Q: How does a binder cover a patch of leucines and prolines that is bordered by arginines and exposed backbone? That is the problem at this site on ribonuclease VapC from a Deltaproteobacteria bacterium.

The target: MIAFFDTSVHIGLLRGALSPAAVLREVGRAPIRLSPVVASELLRGTSGRTRRTVARLVRRLLPLEPPSWRECWIEAGWLLPRIFPDHEEVGLARLQNDALLALTARHTGAILLSRDAHFAAFRRHVPFALTTLG

The starting design, a 65-residue minibinder: PTANENKIQNLTYHIDDLEAKIIYFTDVLAGMEDQESPEAKEIRRILRTYRRLLKEYKAERKRLQ

Folding the sequences together gives this model.
């Protein structure tokens, strides 16, 4: 099994908001990989030293990708209106990225760790391994 | 032969896991503003343990090869 994190977990660790031991307890023996979706979010959303750290992680961690990005993008289009029929409350780009992460977990069998409660909504519609951190 | 091959595969899995975690937390530690926070100290303890285990697992795999 592989583990991967959404942006909330990476930022939480970098800012000292999450206990490394608590994260590792949930990861177990799974190798940590980096989704290109998350890498893009991190690079776009950070600056200075934090961005330089993110750039190193992007180079040094193995990527996690679904077998077909095409299928995941199309599936996300079907899935999002079912889960969020009124997505004016949540940014469209974030919803799309969350769908791609959920579908990545679905199709790879990897466990997704997140601090974001929105993934519970995805989990009710798509079976994938999810751990929500506080 | 099959037992040795199975043991080498298991060691390789654990080595890959440890290497990825060492890379990740080394980089996270370098990126933290407060190098003396409880979280930074915890990462240092974790890294010491993981580096020791990695060395042991690599040595064991080499003996079997």
């Amino acid at each position: 099994m592989i583990a991967f994190f959404d942006t909330s977990v990476h930022i939480g660790l970098l800012r000292g908001a999450l206990s490394p031991a608590a994260v590792l307890r949930e990861v177990g023996r799974a190798p940590i990989r980096l989704s290109p979706v998350v890498a893009s979010e991190l690079l776009r959303g950070t600056s200075g030293r934090t961005r330089r750290t993110v750039a190193r992680l992007v180079r040094r961690l193995l990527p996690l990708e679904p077998p077909s990005w095409r299928e995941c993008w199309i599936e996300a289009g079907w899935l999002l209106p079912r889960i969020f029929p009124d997505h004016e409350e949540v940014g469209l780009a974030r919803l799309q990225n969350d769908a791609l992460l959920a579908l990545t977990a679905r199709h790879t069998g990897a466990i997704l760790l997140s601090r974001d409660a929105h993934f519970a909504a995805f989990r009710r519609h798509v079976p994938f391994a999810l751990t929500t951190l506080g | 032969p099959t037992a040795n091959e199975n043991k080498i595969q298991n060691l390789t899995y654990h080595i890959d896991d440890l290497e990825a975690k060492i890379i990740y937390f080394t980089d996270v530690l370098a990126g933290m503003e407060d190098q003396e926070s409880p979280e930074a100290k915890e990462i240092r303890r974790i890294l010491r343990t993981y580096r020791r285990l990695l060395k042991e697992y690599k040595a064991e795999r080499k003996r079997l090869q």

A: Its two helices have to fit the nonpolar surface while leaving polar groups with partners or access to water. Every structure and binding change here is a computed prediction, not an observation.

Q: Is the binder replacement E39Q something I'd regret ordering?

A: No, it improves predicted binding and is carried forward. On the binder's second helix, Glu39 rests against target Gly16 and Pro20. Gln39 keeps both contacts and hydrogen-bonds to the Gly16 backbone, plausibly because an amide can donate a hydrogen bond where a carboxylate cannot.

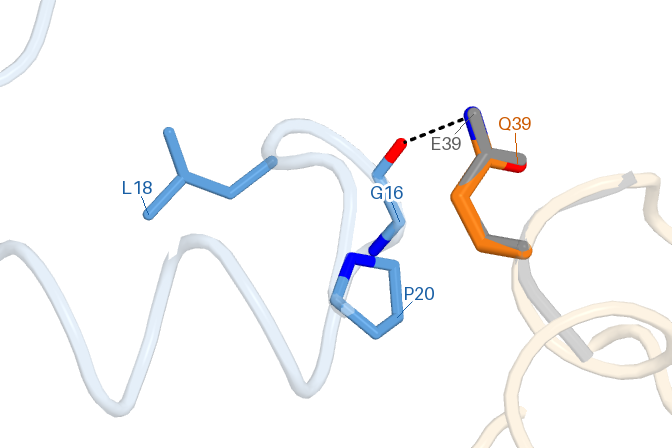
E39Q near target Gly16, Leu18 and Pro20, with the old side chain gray, the new one orange and target residues blue. These views use one predicted model apiece and draw its polar contacts as dashes; the text follows the consensus of the predictions, so the two can differ.

Q: Is the D27I mutant predicted to be the better binder?

A: Yes, it is predicted better, and Ile27 stays. Asp27, on the first helix, touches target Leu57 and forms a salt bridge with Arg60. Isoleucine gives up that bridge but lies against Arg56, Leu57 and Arg60, whose hydrocarbon portions probably suit it.

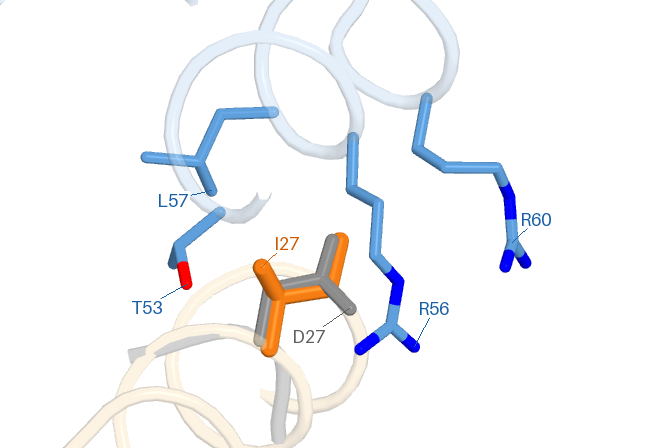
D27I beside target Arg56, Leu57 and Arg60.

Q: Would I27T help or hurt the interaction?

A: Neither, really, in the prediction, so Ile27 remains. Threonine still meets target Arg56 and Leu57 and hydrogen-bonds to Arg60. A neutral, branched side chain may matter more here than hydrophobicity alone.

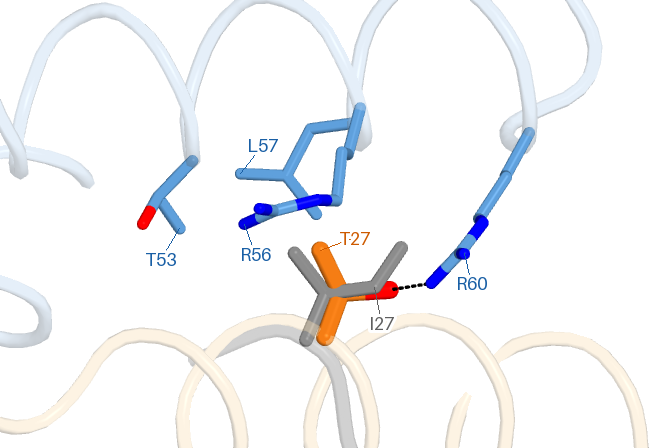
I27T beside target Arg56, Leu57 and Arg60.

Q: In what direction, if any, would I23Y move binding?

A: Downward, as modelled. Ile23 on the first helix leans on target Arg60. Tyrosine keeps that contact and adds a hydrogen bond, but neighbouring binder Tyr24 loses target Ile32. The larger ring may disturb the packing nearby.

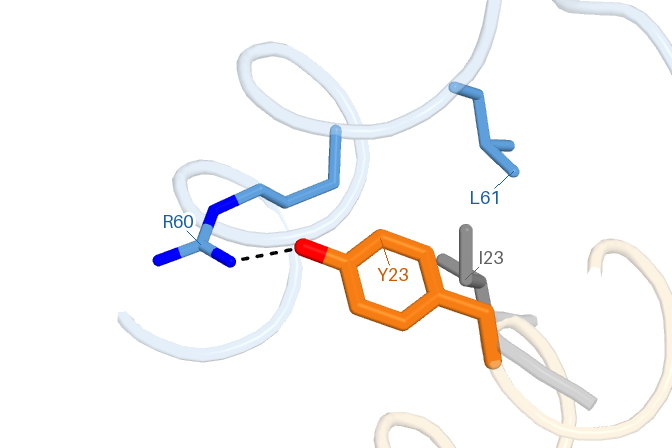
I23Y beside target Arg60 and Leu61.

Q: Is it correct that N4Q outperforms the best design so far?

A: No, predicted binding is on par. Position 4 lies early in the first helix, where neither amide makes lasting contact with the target.

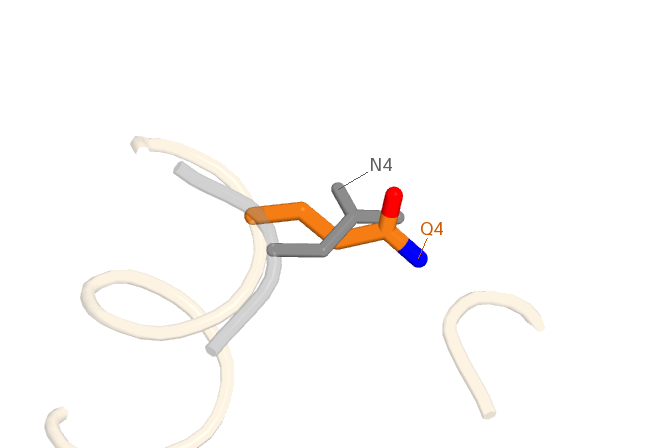
N4Q, with no target residue close enough to draw.

Q: Is F25L+Y50K worse at binding than the best design so far?

A: No, it is predicted equivalent. Binder Phe25 touches target Leu13, Pro20 and Leu24, whereas leucine reaches only Leu24. On the second helix, Tyr50 also meets that residue, which lysine only grazes. New contacts from binder Met32 and Glu42 may offset the losses.

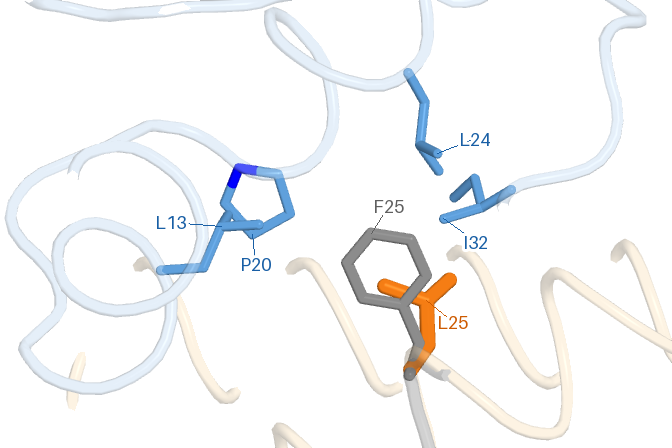
F25L among target Leu13, Pro20, Leu24 and Ile32.

Q: Would I regret ordering E33P?

A: Not really; computed binding is about unchanged. In the loop between the binder's helices, glutamate and proline alike only brush target Arg49.

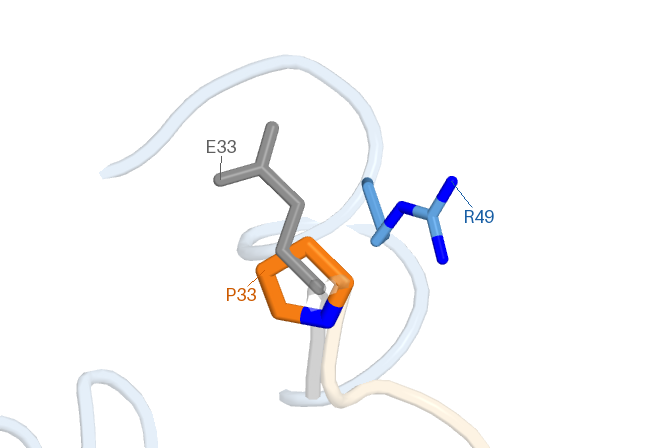
E33P near target Arg49.

Q: Is E33K predicted to bind better?

A: No, it is predicted comparable. Lysine also just skims target Arg49, perhaps too loosely for the reversed charge to matter.

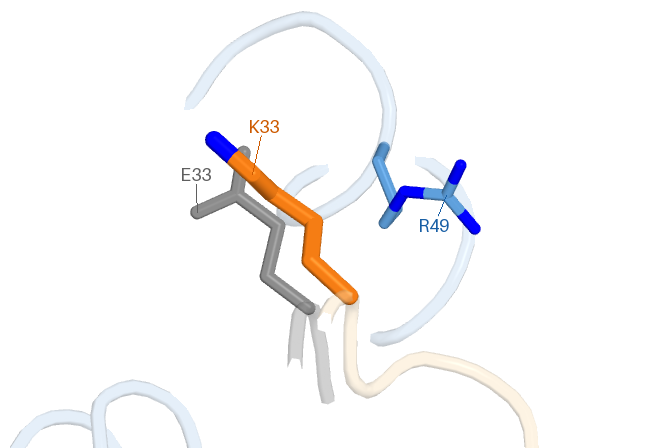
E33K near target Arg49.

Q: Would I43F help or hurt?

A: It is predicted to hurt. Ile43 on the second helix sits against target Pro20, and phenylalanine reaches Leu13 as well. However, binder Phe25 loses target Leu13, and binder Tyr13 loses its packing against target Arg29 and Pro31. The ring seems to compete for occupied space.

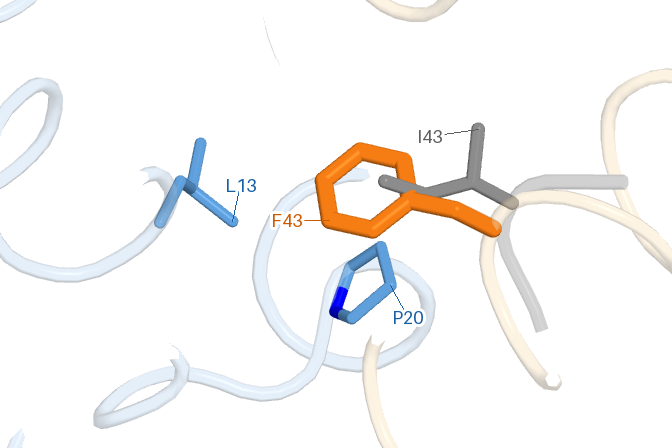
I43F beside target Leu13 and Pro20.

Q: Which way, if any, would M32I move binding?

A: It stays put in the prediction. Loop residue Met32 hydrogen-bonds through its backbone to target Arg49, while isoleucine has no lasting contact. Hydrogen bonds gained elsewhere, including one from binder Asp17 to the backbone of target Ala30, may compensate.

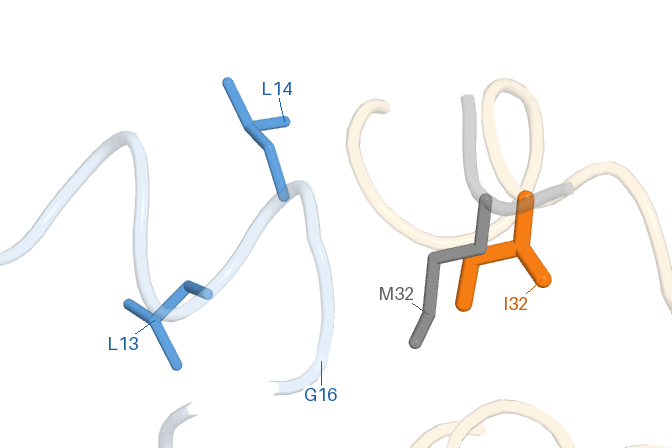
M32I near target Leu13, Leu14 and Gly16.

Q: Is it fair to say E42V outperforms the best design so far?

A: No, the two are predicted to be on par. Glu42 on the second helix hydrogen-bonds to target Ser19 and touches Pro20 and Ala21. Valine retains only Pro20, suggesting that the hydrogen bond is dispensable.

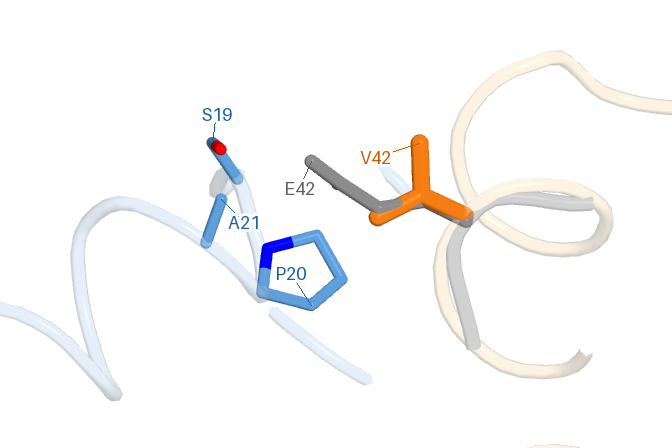
E42V beside target Ser19, Pro20 and Ala21.

Q: Is Y24M worse at binding than the best design so far?

A: Yes, it is predicted worse. Tyr24 on the first helix nestles among target Phe5, His10, Leu13, Ile32, Leu57 and Leu61, and hydrogen-bonds to His10. Methionine keeps only Phe5, Ile32 and Leu61. This pocket apparently favors a broad ring with a polar tip.

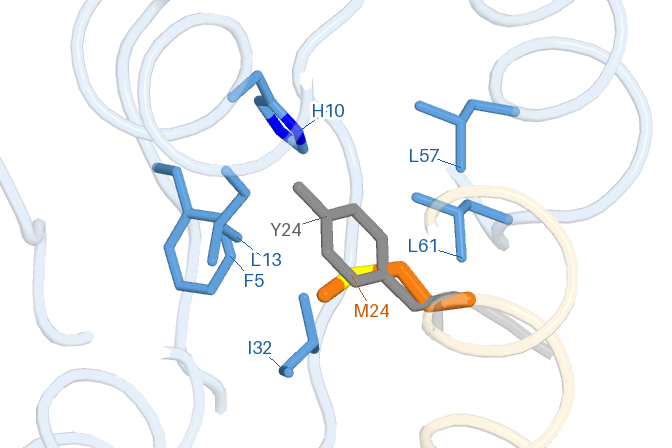
Y24M among target Phe5, His10, Leu13, Ile32, Leu57 and Leu61.

Q: Is A30Y+Y50A an order I'd regret?

A: Not really; predicted binding hardly moves. Binder position 30 hydrogen-bonds to target Arg49 through its backbone with either side chain. Ala50 loses tyrosine's contact with target Leu24, and binder Phe25 loses its packing too. The contacts don't explain why this costs so little.

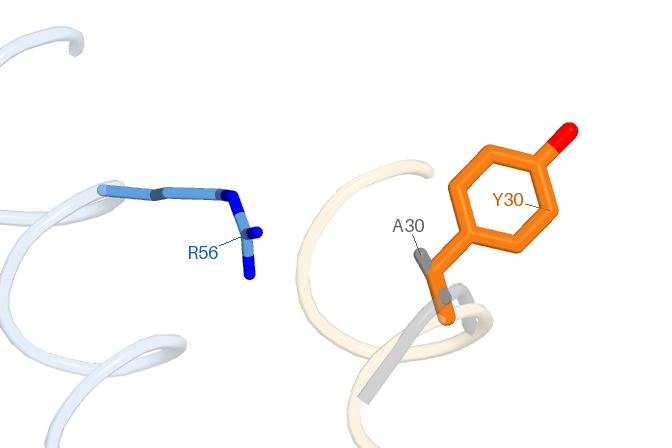
A30Y near target Arg56.

Q: Is the G31L mutant predicted to be the better binder?

A: No, it is predicted far worse. Gly31, ending the first helix, makes a backbone hydrogen bond to target Arg49. Leucine loses it and presses against target Leu14, Thr50 and Thr53, while binder Tyr13, Asp17 and Tyr24 shed contacts. Bulk here probably pushes the helix out of position.

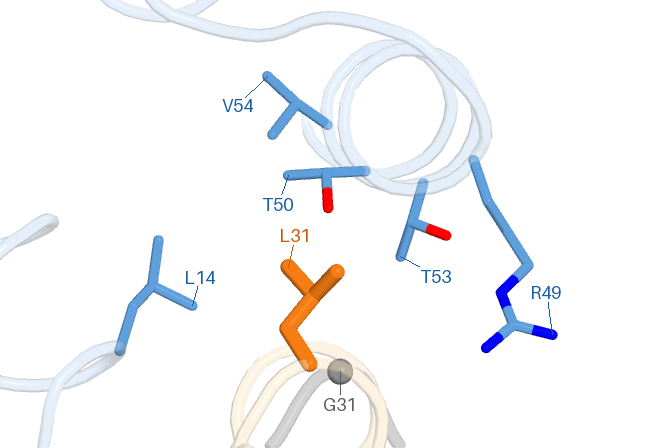
G31L among target Leu14, Arg49, Thr50 and Thr53.

Q: Would Y13M+Y50F help or hurt?

A: Neither, as modelled. Binder Tyr13 hydrogen-bonds to the backbone of target Met1 and Arg29 and touches Pro31, while methionine holds no contact. Phe50 meets target Leu24 just as tyrosine does. Neither hydroxyl appears essential.

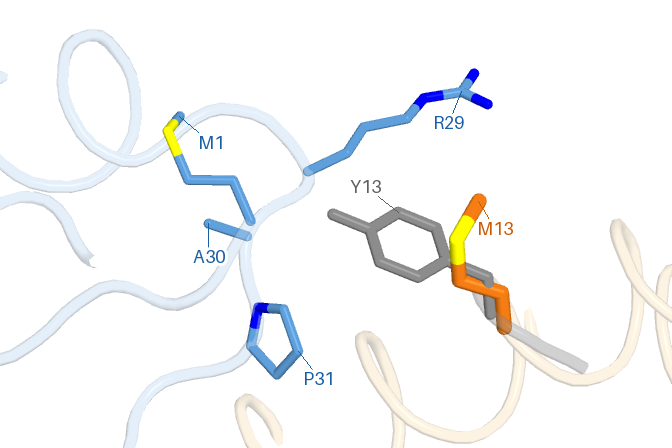
Y13M near target Met1, Arg29 and Pro31.

Q: In what direction would Y13F+V28K move binding?

A: Sharply downward in the prediction, with no reliable placement of the binder, so the new contacts are unknown. Phe13 lacks the hydroxyl that Tyr13 can offer the target backbone, and Lys28 puts a charge where Val28 meets target Leu14. Since the previous mutant tolerates losing Tyr13, burying lysine is the likelier cause, but neither replacement is tested alone.

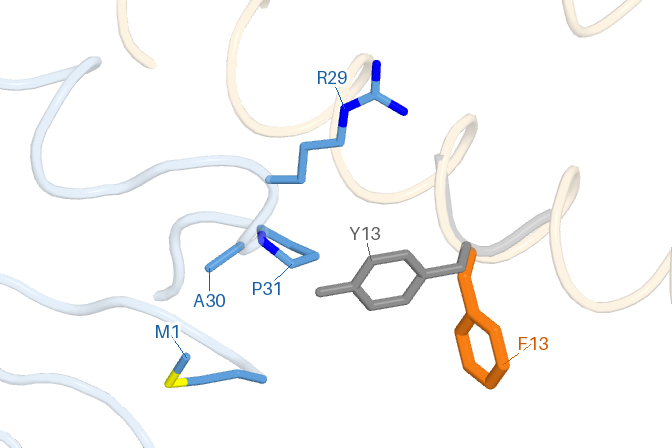
Y13F, laid onto the earlier design's pose, near target Met1, Arg29 and Pro31.

Q: Is it correct that A20E+K21N outperforms the best design so far?

A: Correct; it is predicted to bind better, and both first-helix replacements are kept. Ala20 touches only target Pro31, whereas Glu20 adds Leu62 and a salt bridge with Arg33. Lys21 touches target Leu24 and Ile32 and hydrogen-bonds to the backbone of Gly28 and Ala30. Asn21 bonds to the backbone of Ala30 and Ile32 and rests against Pro31 and Ile32.

Charge pairing and an amide that both donates and accepts hydrogen bonds plausibly suit this target loop, even though binder Tyr13 loses its hold there. Neither replacement can be credited separately.

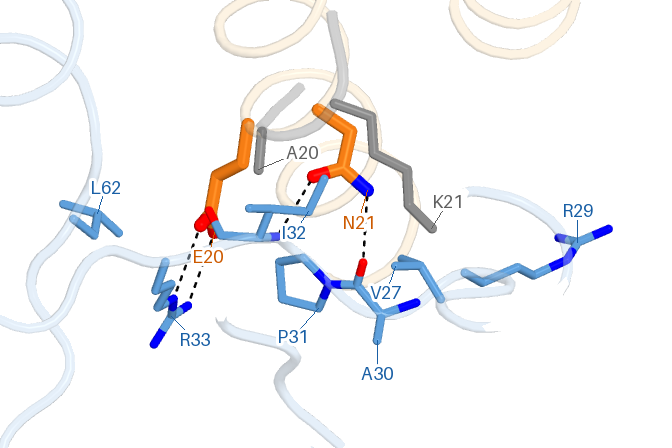
A20E+K21N beside target Ala30, Pro31, Ile32, Arg33 and Leu62.

Q: Is D17N worse at binding than this new best design?

A: No, it is predicted equivalent. Both side chains lie against target Pro31 from the first helix, so the charge seems unimportant.

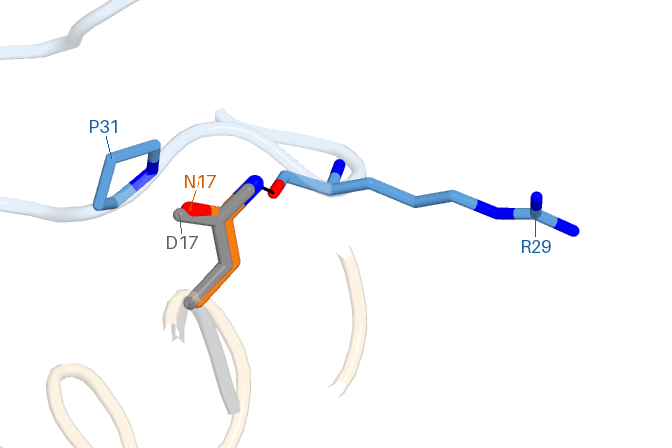
D17N near target Arg29 and Pro31.

Q: Would I regret ordering E33K on this background?

A: Not really; expected binding is about the same. Binder Glu33 only grazes target Leu14 and Arg49, and lysine makes no persistent contact, so little appears to be at stake.

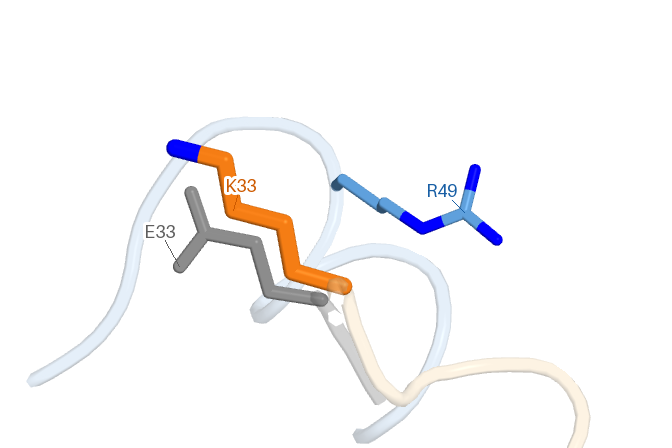
E33K near target Arg49.

Q: Which design comes out best overall?

A: The one carrying A20E+K21N+D27I+E39Q. It is predicted to bind far better than the start, and its interface is modelled with confidence.

Its sequence: PTANENKIQNLTYHIDDLEENIIYFTIVLAGMEDQESPQAKEIRRILRTYRRLLKEYKAERKRLQ

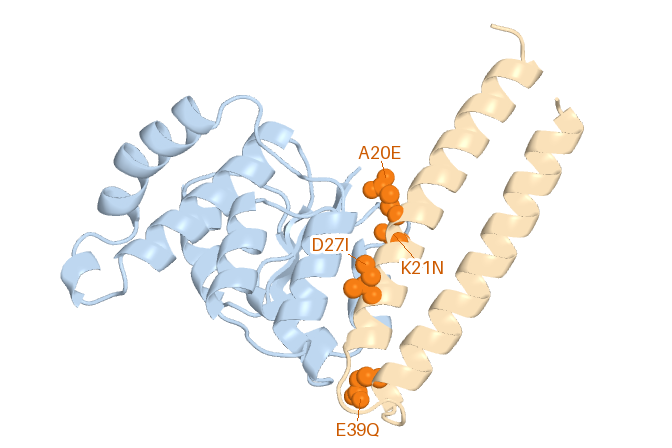
The final complex, with the target pale blue, the binder pale orange and side chains that differ from the start as orange spheres.

Q: What does this target want from a binder?

A: The predictions favor a first helix that places Tyr24 in the pocket around target His10, flanked by compact nonpolar Ile23 and Val28, with neutral, branched isoleucine or threonine at 27. Along the target loop, they favor Glu20 and Asn21 together, an acid for target Arg33 and an amide for the backbone. On the second helix, they favor Gln39 as a donor to target Gly16, and Ile43 against target Pro20. Binder positions 4, 17, 32, 33, 42 and 50 tolerate the replacements tried.

They argue against aromatic rings at binder positions 23 and 43, methionine in place of Tyr24, bulk in place of Gly31 and, less certainly, a charge at 28.